The surface that this binder covers on its target, a GGDEF domain-containing protein, centres on a β-strand with helices on either side. The binder, a 68-residue miniprotein, pairs its first strand with that strand and sets a helix against each flank.

Target sequence: MTGISNRRSREKMIERVLNNKVSGMMCLVDCDKFKSINDTYGYMAVDEVIVAIAHTLQKSCRDKDVAMRLGGDEFALFIPGVTERKCANAFFKRLFENLKQIQIESIKDHPIIMSLGLAFMMEKKN

Starting binder sequence: MRFPSRSFELLVERALERGFLVYAEHMKISVDPDGTIRVIPLPAYDGDGEFYEVYREYTSEELEEFLE

Folding the sequences together gives this model.
């Protein structure tokens, strides 16, 4: 949670995860429609959405999980040991429960939409 | 392949270069103003332009079906 507050190179953080050779799920999250939110509700509303998403993602992670902001509207999670979709169900249950709790006063009529890319990564066997 | 993020494409390429076996899935998650969650799984395949094809939408009441 606190380990990603600095302005570090996003690719360096991803490379660290990959270099450890630990199998798991990497999840990249983009927030959709920020231009629409900004045009309708202003820049402060966009910032509130970003903060809400960051908190939601961090709340959905466990101790060994890594959550990071890649910049702008992009986030990354690494969840060790989750190498197939079925193993990710516990994470998704937590994520869905936390998403239901998002409440942004300044946005009343606009959905929050995220695009997720899930990469399940396994070490090749020799 | 038409992913929503160039960062995701680079991630997959870097993992493959490191010797990982990788397969990928995509989805959209929408949180409506009334708190309803909608999940739209997108096909995980070779990117033959079907990235935007909607397979099925799951609502908050159907989320257990999505997880199964």

Every structure here is a computed model, and every outcome a prediction rather than a measurement. Each design is made from the incumbent, the best binder so far, and its replacements carry forward only if it outperforms that incumbent.

## Design 1

Problem: Binder P33 rests on target K108, D109 and H110, and binder I37 on target F96 and K100, while S5 and S30 only graze the target. What follows from S5→N, S30→I, P33→E and I37→W?

Solution: Predicted affinity is about unchanged. I30 meets target I113, E33 hydrogen-bonds to the target's D109 backbone, and W37 keeps F96 but loses K100. Gains and losses may cancel.

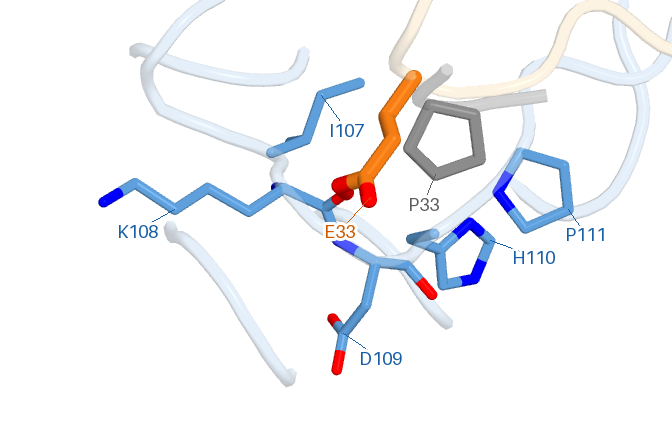
P33→E beside target K108, D109 and H110, with the old side chain gray, the new one orange and target residues blue. Throughout, dashed lines are the polar contacts of just the one model drawn; a bond that most other predictions lack is treated as absent in the text.

## Design 2

Problem: Binder F20 lies against target L18, K21 and M121 to E123; M27 against target F92, L116 and L118; and V39 against target F96. Binder A24 makes little contact. How do F20→Y, A24→K, M27→F and V39→A fare?

Solution: The design underperforms in silico. Y20 hydrogen-bonds to the target backbone and F27 keeps methionine's partners, but A39 no longer reaches F96, nor does binder F66. Uncovering that aromatic ring may contribute, though no replacement is isolated.

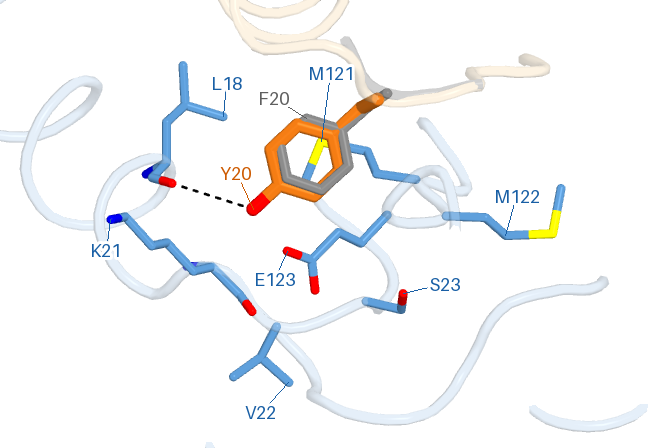
F20→Y among target L18, K21 and M121 to E123.

## Design 3

Problem: Binder L21 and Y23 pair with the backbone of target M122 and F120, and lean on target K124 and F120 respectively. Binder P43 has no lasting contact. What do L21→N, Y23→E and P43→A do?

Solution: The modelled interaction gets stronger, and this becomes the incumbent. Both backbone pairings survive, although E23 gives up the packing on F120. Binder I29, S30 and F66 gain contacts with target F96, I113 and F92, so the benefit may lie in how the whole binder settles.

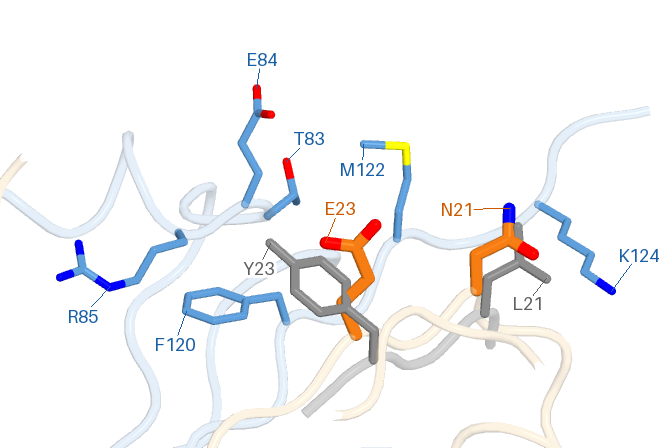
L21→N and Y23→E near target R85, F120, M122 and K124.

## Design 4

Problem: Binder F20 now touches target K21, V22 and M121 to E123. Does F20→M make a difference?

Solution: It draws level with the incumbent in silico. M20 retains K21, M121 and M122, while binder G19 loses its backbone bond to target K124. A flexible hydrophobic chain apparently serves about as well as the ring.

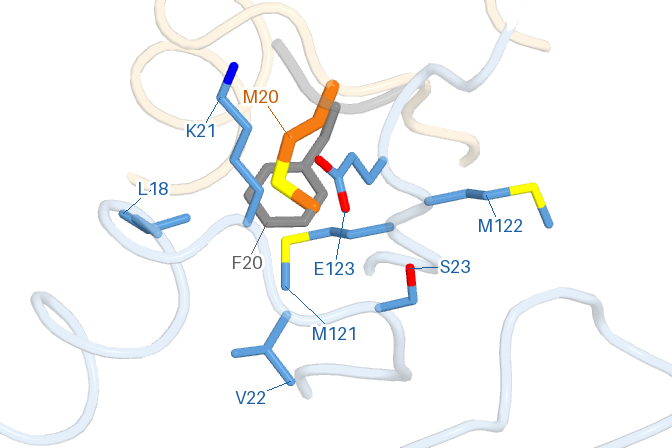
F20→M beside target K21, V22 and M121 to E123.

## Design 5

Problem: Binder V22 only brushes target A119, F120 and M121. What happens with the larger side chain of V22→Y?

Solution: Predicted affinity decreases. Y22 reaches M121, but binder A15 loses that same residue and binder L11 loses target L28. The ring probably crowds the binder's first helix away from the target.

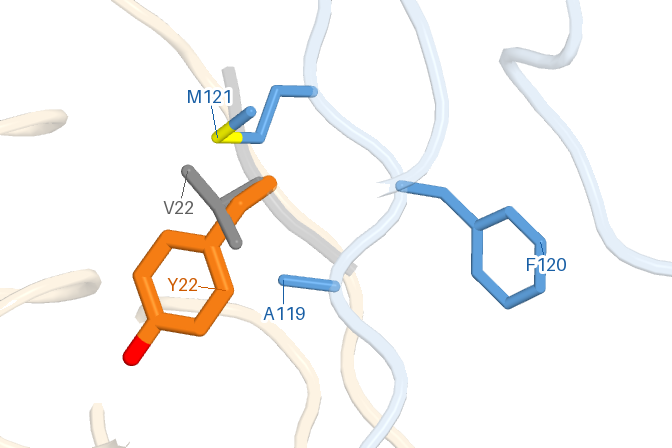
V22→Y next to target A119, F120 and M121.

## Design 6

Problem: Binder E23 pairs with target F120, and M27 touches target F92 and L118. Binder F66 sits against target R85, F92 and F96. How does the model respond to E23→N, M27→F and F66→M?

Solution: The modelled interaction gets weaker. N23 keeps the pairing and F27 adds packing with target L116, but M66 makes no stable contact. Losing the ring at 66 is a plausible cause, though the other replacements may share the cost.

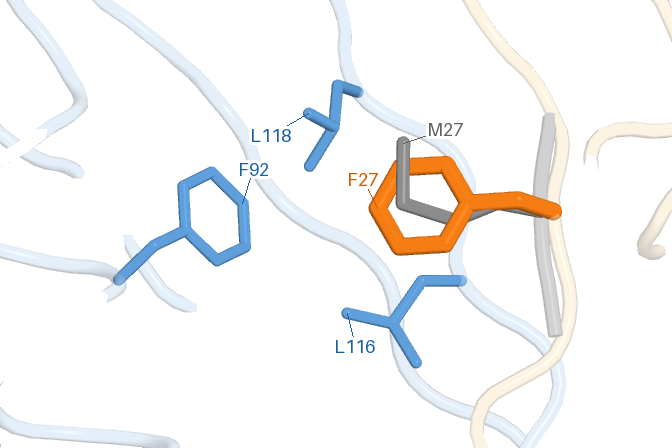
M27→F among target F92, L116 and L118.

## Design 7

Problem: Binder L67 contacts target N89, F92, K93 and F96. Binder N21 pairs with target M122 and touches K124, while binder S5 has no steady partner. What comes of S5→E, N21→G and L67→S?

Solution: This combination underperforms in silico. S67 retains only K93, G21 keeps its pairing but loses K124, and E5 approaches the like charge of target D30. Lost packing, a looser strand and repulsion could each contribute.

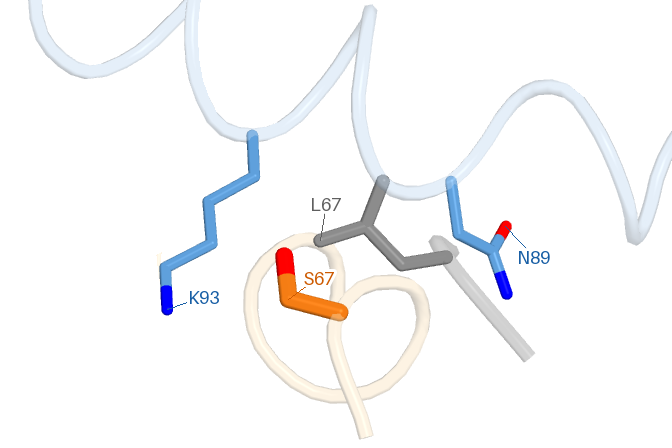
L67→S near target N89 and K93, with the old binder superimposed on the new pose.

## Design 8

Problem: Binder M27 lies against target F92 and L118 and pairs with the L116 backbone. What does M27→F do alone?

Solution: Predicted affinity decreases. F27 keeps these contacts and adds packing with L116, yet binder F66 loses F92 and binder S30 loses target I113. The rigid ring may displace its neighbours where methionine adapts, which could also have burdened designs 2 and 6.

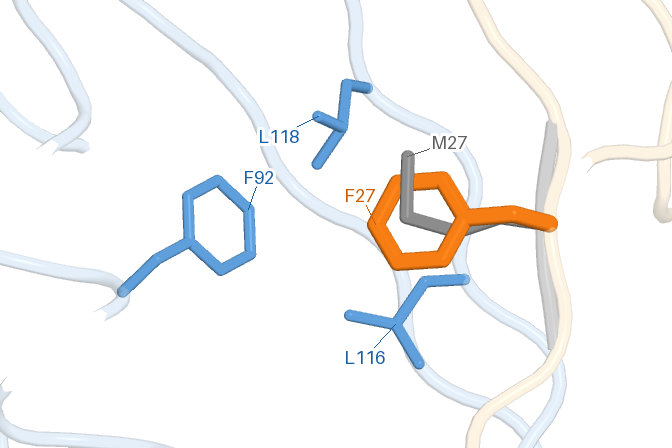
M27→F with target F92, L116 and L118.

## Design 9

Problem: Binder E25 and K28 form salt bridges with target R85 and D32. Binder F8 covers target L28 and G117 to A119, and A15 touches target M121. Where do F8→W, A15→E, E25→R and K28→S lead?

Solution: To a weaker modelled interaction. Both salt bridges vanish and R25 puts positive charge beside R85, although binder E23 now bridges to that arginine. W8 loses target L28, and E15 still touches M121. The disrupted charge pairs are a likely, but unisolated, cause.

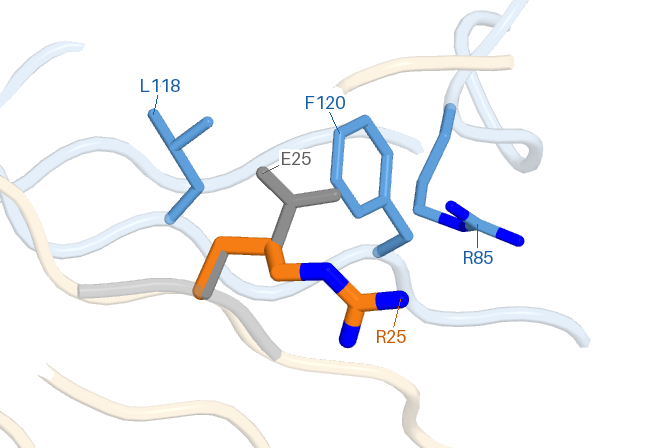
E25→R beside target R85, L118 and F120.

## Design 10

Problem: Binder I29 nestles among target F96, M114 and L116 and pairs with the M114 backbone. What is the effect of I29→R?

Solution: Predicted affinity decreases sharply. The binder can no longer be placed reliably, so no new contacts can be described. Burying a charge among these hydrophobic residues is probably too costly.

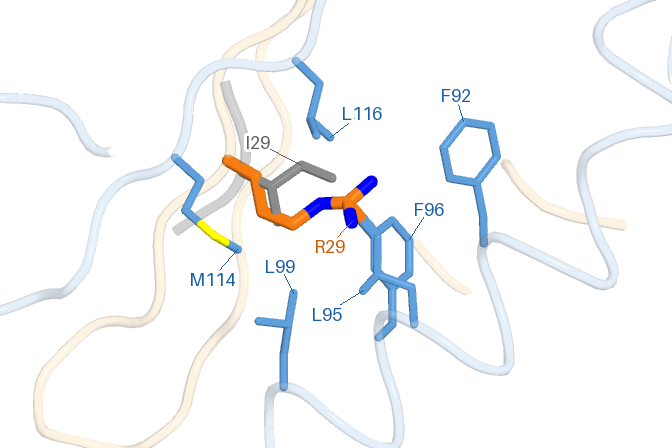
I29→R with target F92, F96, L99, M114 and L116.

## Design 11

Problem: The ring of binder F8 spreads over target L28, G117, L118 and A119. How does F8→L compare?

Solution: It outperforms the incumbent in silico and takes its place. L8 packs only against G117, while binder L11 gains target A119 and loses target L18. The contacts alone do not explain the gain; perhaps a smaller side chain lets the helix sit more comfortably.

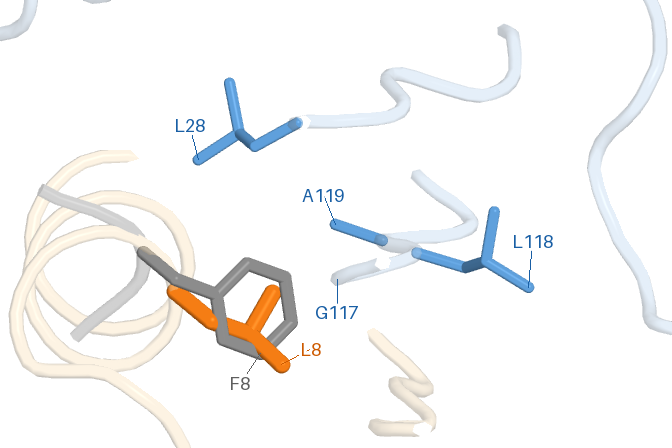
F8→L over target L28 and G117 to A119.

## Design 12

Problem: Binder H26 skims target S115 and L116, E68 skims target N89, and binder T36 and P41 make no lasting contact. What results from H26→Y, T36→S, P41→L and E68→Q?

Solution: Predicted affinity increases, and all four replacements carry forward. Y26 lies against S115 and L116, and both it and binder K28 hydrogen-bond to S115. The other new residues make little or no contact, so tyrosine is a tempting explanation, but it is not tested alone.

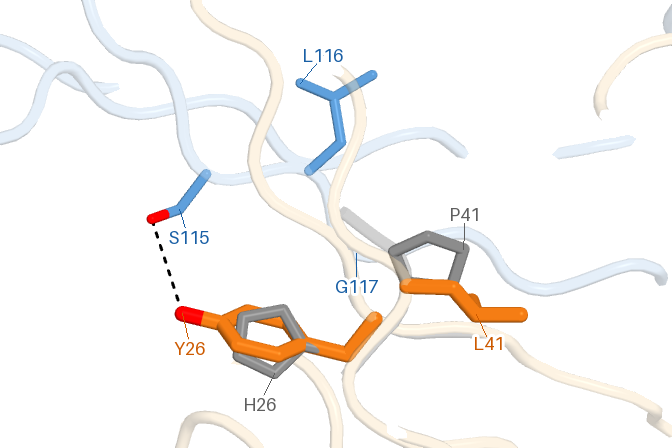
H26→Y and P41→L with target S115, L116 and G117.

## Design 13

Problem: Binder L11 touches target L18, M26, L28 and A119, while binder R14 and E25 form salt bridges with target E15 and R85. What do L11→A, R14→K and E25→Q bring?

Solution: The modelled interaction holds roughly steady. A11 hardly reaches the target, and Q25 still touches R85 without the bridge. K14 bridges to target E11 and E15, and binder S7 and L8 meet target L28, which may compensate.

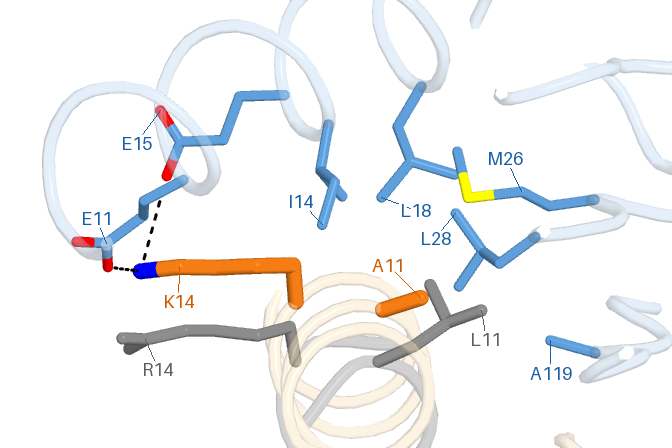
L11→A and R14→K facing target E11, E15, L18, M26 and L28.

## Design 14

Problem: Binder E23 pairs with target F120, Y26 hydrogen-bonds to target S115, and L67 contacts target N89, K93 and F96. How do E23→Q, Y26→H and L67→Y perform?

Solution: About as well as the incumbent in silico. Q23 stays paired, the hydrogen bonds to S115 disappear, and Y67 adds target F92. Either these effects offset each other or Y26 matters less than its contacts suggest.

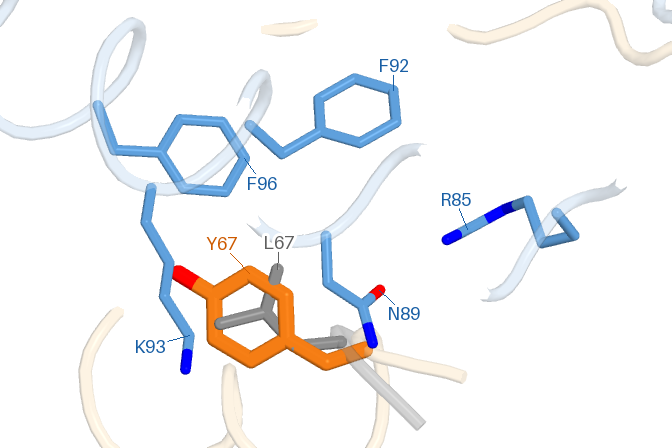
L67→Y against target N89, F92, K93 and F96.

## Design 15

Problem: Binder R18 engages target E15, L18, N19 and K21, and F20 touches target K21, V22 and M121 to E123. Binder V22 makes only glancing contact, and E23 pairs with target F120. What about R18→K, F20→E, V22→L and E23→L?

Solution: The modelled interaction gets much weaker. K18 loses arginine's partners, E20 trades packing for a salt bridge with target K124, and binder N21 unpairs from target M122. Binder L22 and L23 do pack against F120. A charge at position 20 may pry this end of the strand loose, though it is not tested separately.

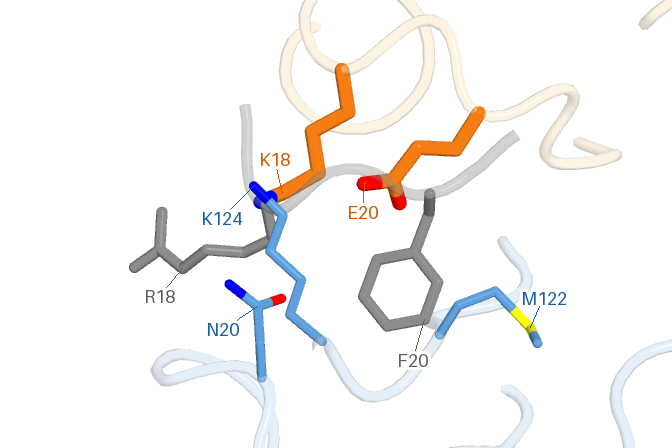
F20→E and R18→K near target N20, M122 and K124, with the old binder overlaid on the new pose.

## Design 16

Problem: Binder V31 touches target L99 and pairs with the backbone of target I112. What does the added bulk of V31→W do?

Solution: Predicted affinity stays about the same. W31 keeps those contacts and adds packing with target I102 and I112. There seems to be room here, but little reward for filling it.

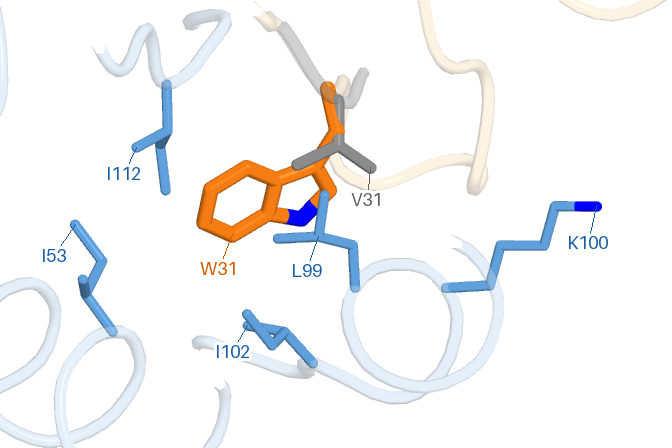
V31→W among target L99, I102 and I112.

## Design 17

Problem: Binder R18 forms a salt bridge with target E15, touches target L18 and hydrogen-bonds to target N19 and K21. What follows from R18→A?

Solution: The design roughly ties with the incumbent in silico. Only the backbone bond to K21 remains, and binder R14 also loses its bridge to E15. These polar contacts may be worth little in competition with water, so losing arginine is unlikely to explain design 15 by itself.

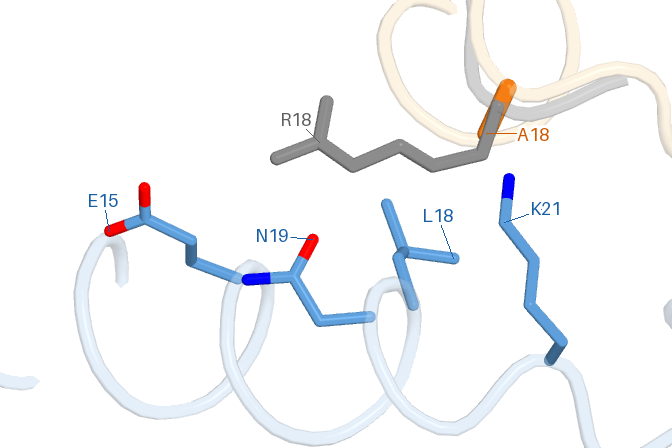
R18→A beside target E15, L18, N19 and K21.

## Design 18

Problem: Binder I29 contacts target F96, M114 and L116. Does removing one carbon, with I29→V, matter?

Solution: The modelled interaction is essentially unchanged. V29 loses F96 but keeps M114, L116 and its backbone pairing. Set beside I29→R, this suggests that hydrophobic character counts for more than exact size.

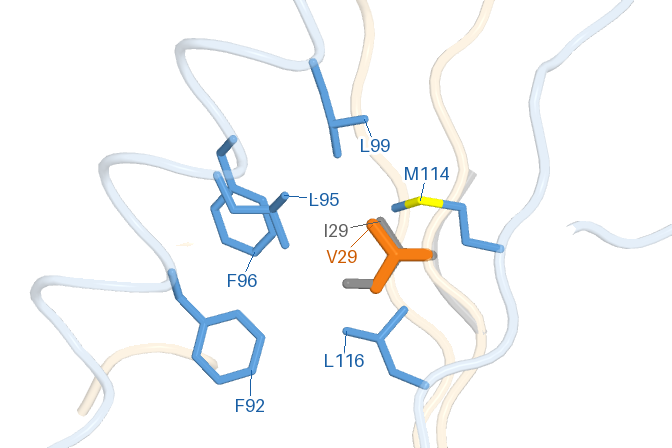
I29→V with target F96, M114 and L116.

## What the predictions favor

The best binder is design 12, which far outperforms the start in silico. It carries F8→L, L21→N, Y23→E, H26→Y, T36→S, P41→L, P43→A and E68→Q.

Final binder sequence: MRFPSRSLELLVERALERGFNVEAEYMKISVDPDGSIRVILLAAYDGDGEFYEVYREYTSEELEEFLQ

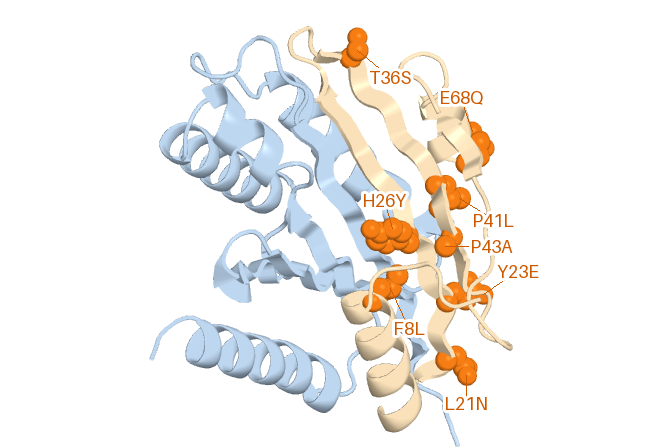
The final complex, with the target pale blue, the binder pale orange and side chains that differ from the start as orange spheres.

The predictions favor a binder whose residues 19 to 31 pair, backbone to backbone, along target K124 to I112, with hydrophobic side chains covering the patch around target F92 and F96. There they prefer methionine to phenylalanine at binder position 27, and accept isoleucine or valine at 29. Grouped replacements also suggest keeping valine at 39, phenylalanine at 66, and leucine or tyrosine at 67.

Elsewhere on the binder, they favor leucine over phenylalanine at 8, a hydrophobic residue such as phenylalanine or methionine at 20, and compact valine at 22. Polar residues suit 21 and 23, glutamate or glutamine suits 25, and tyrosine may help at 26. Positions 18 and 31 tolerate large changes in size.

Above all, the predictions argue against arginine at binder position 29. They also disfavor aromatic rings at 22 and 27 and, less certainly, a negative charge at 20 or a positive one facing target R85. Extra contacts from a larger side chain appear to be a poor trade when its neighbours lose theirs.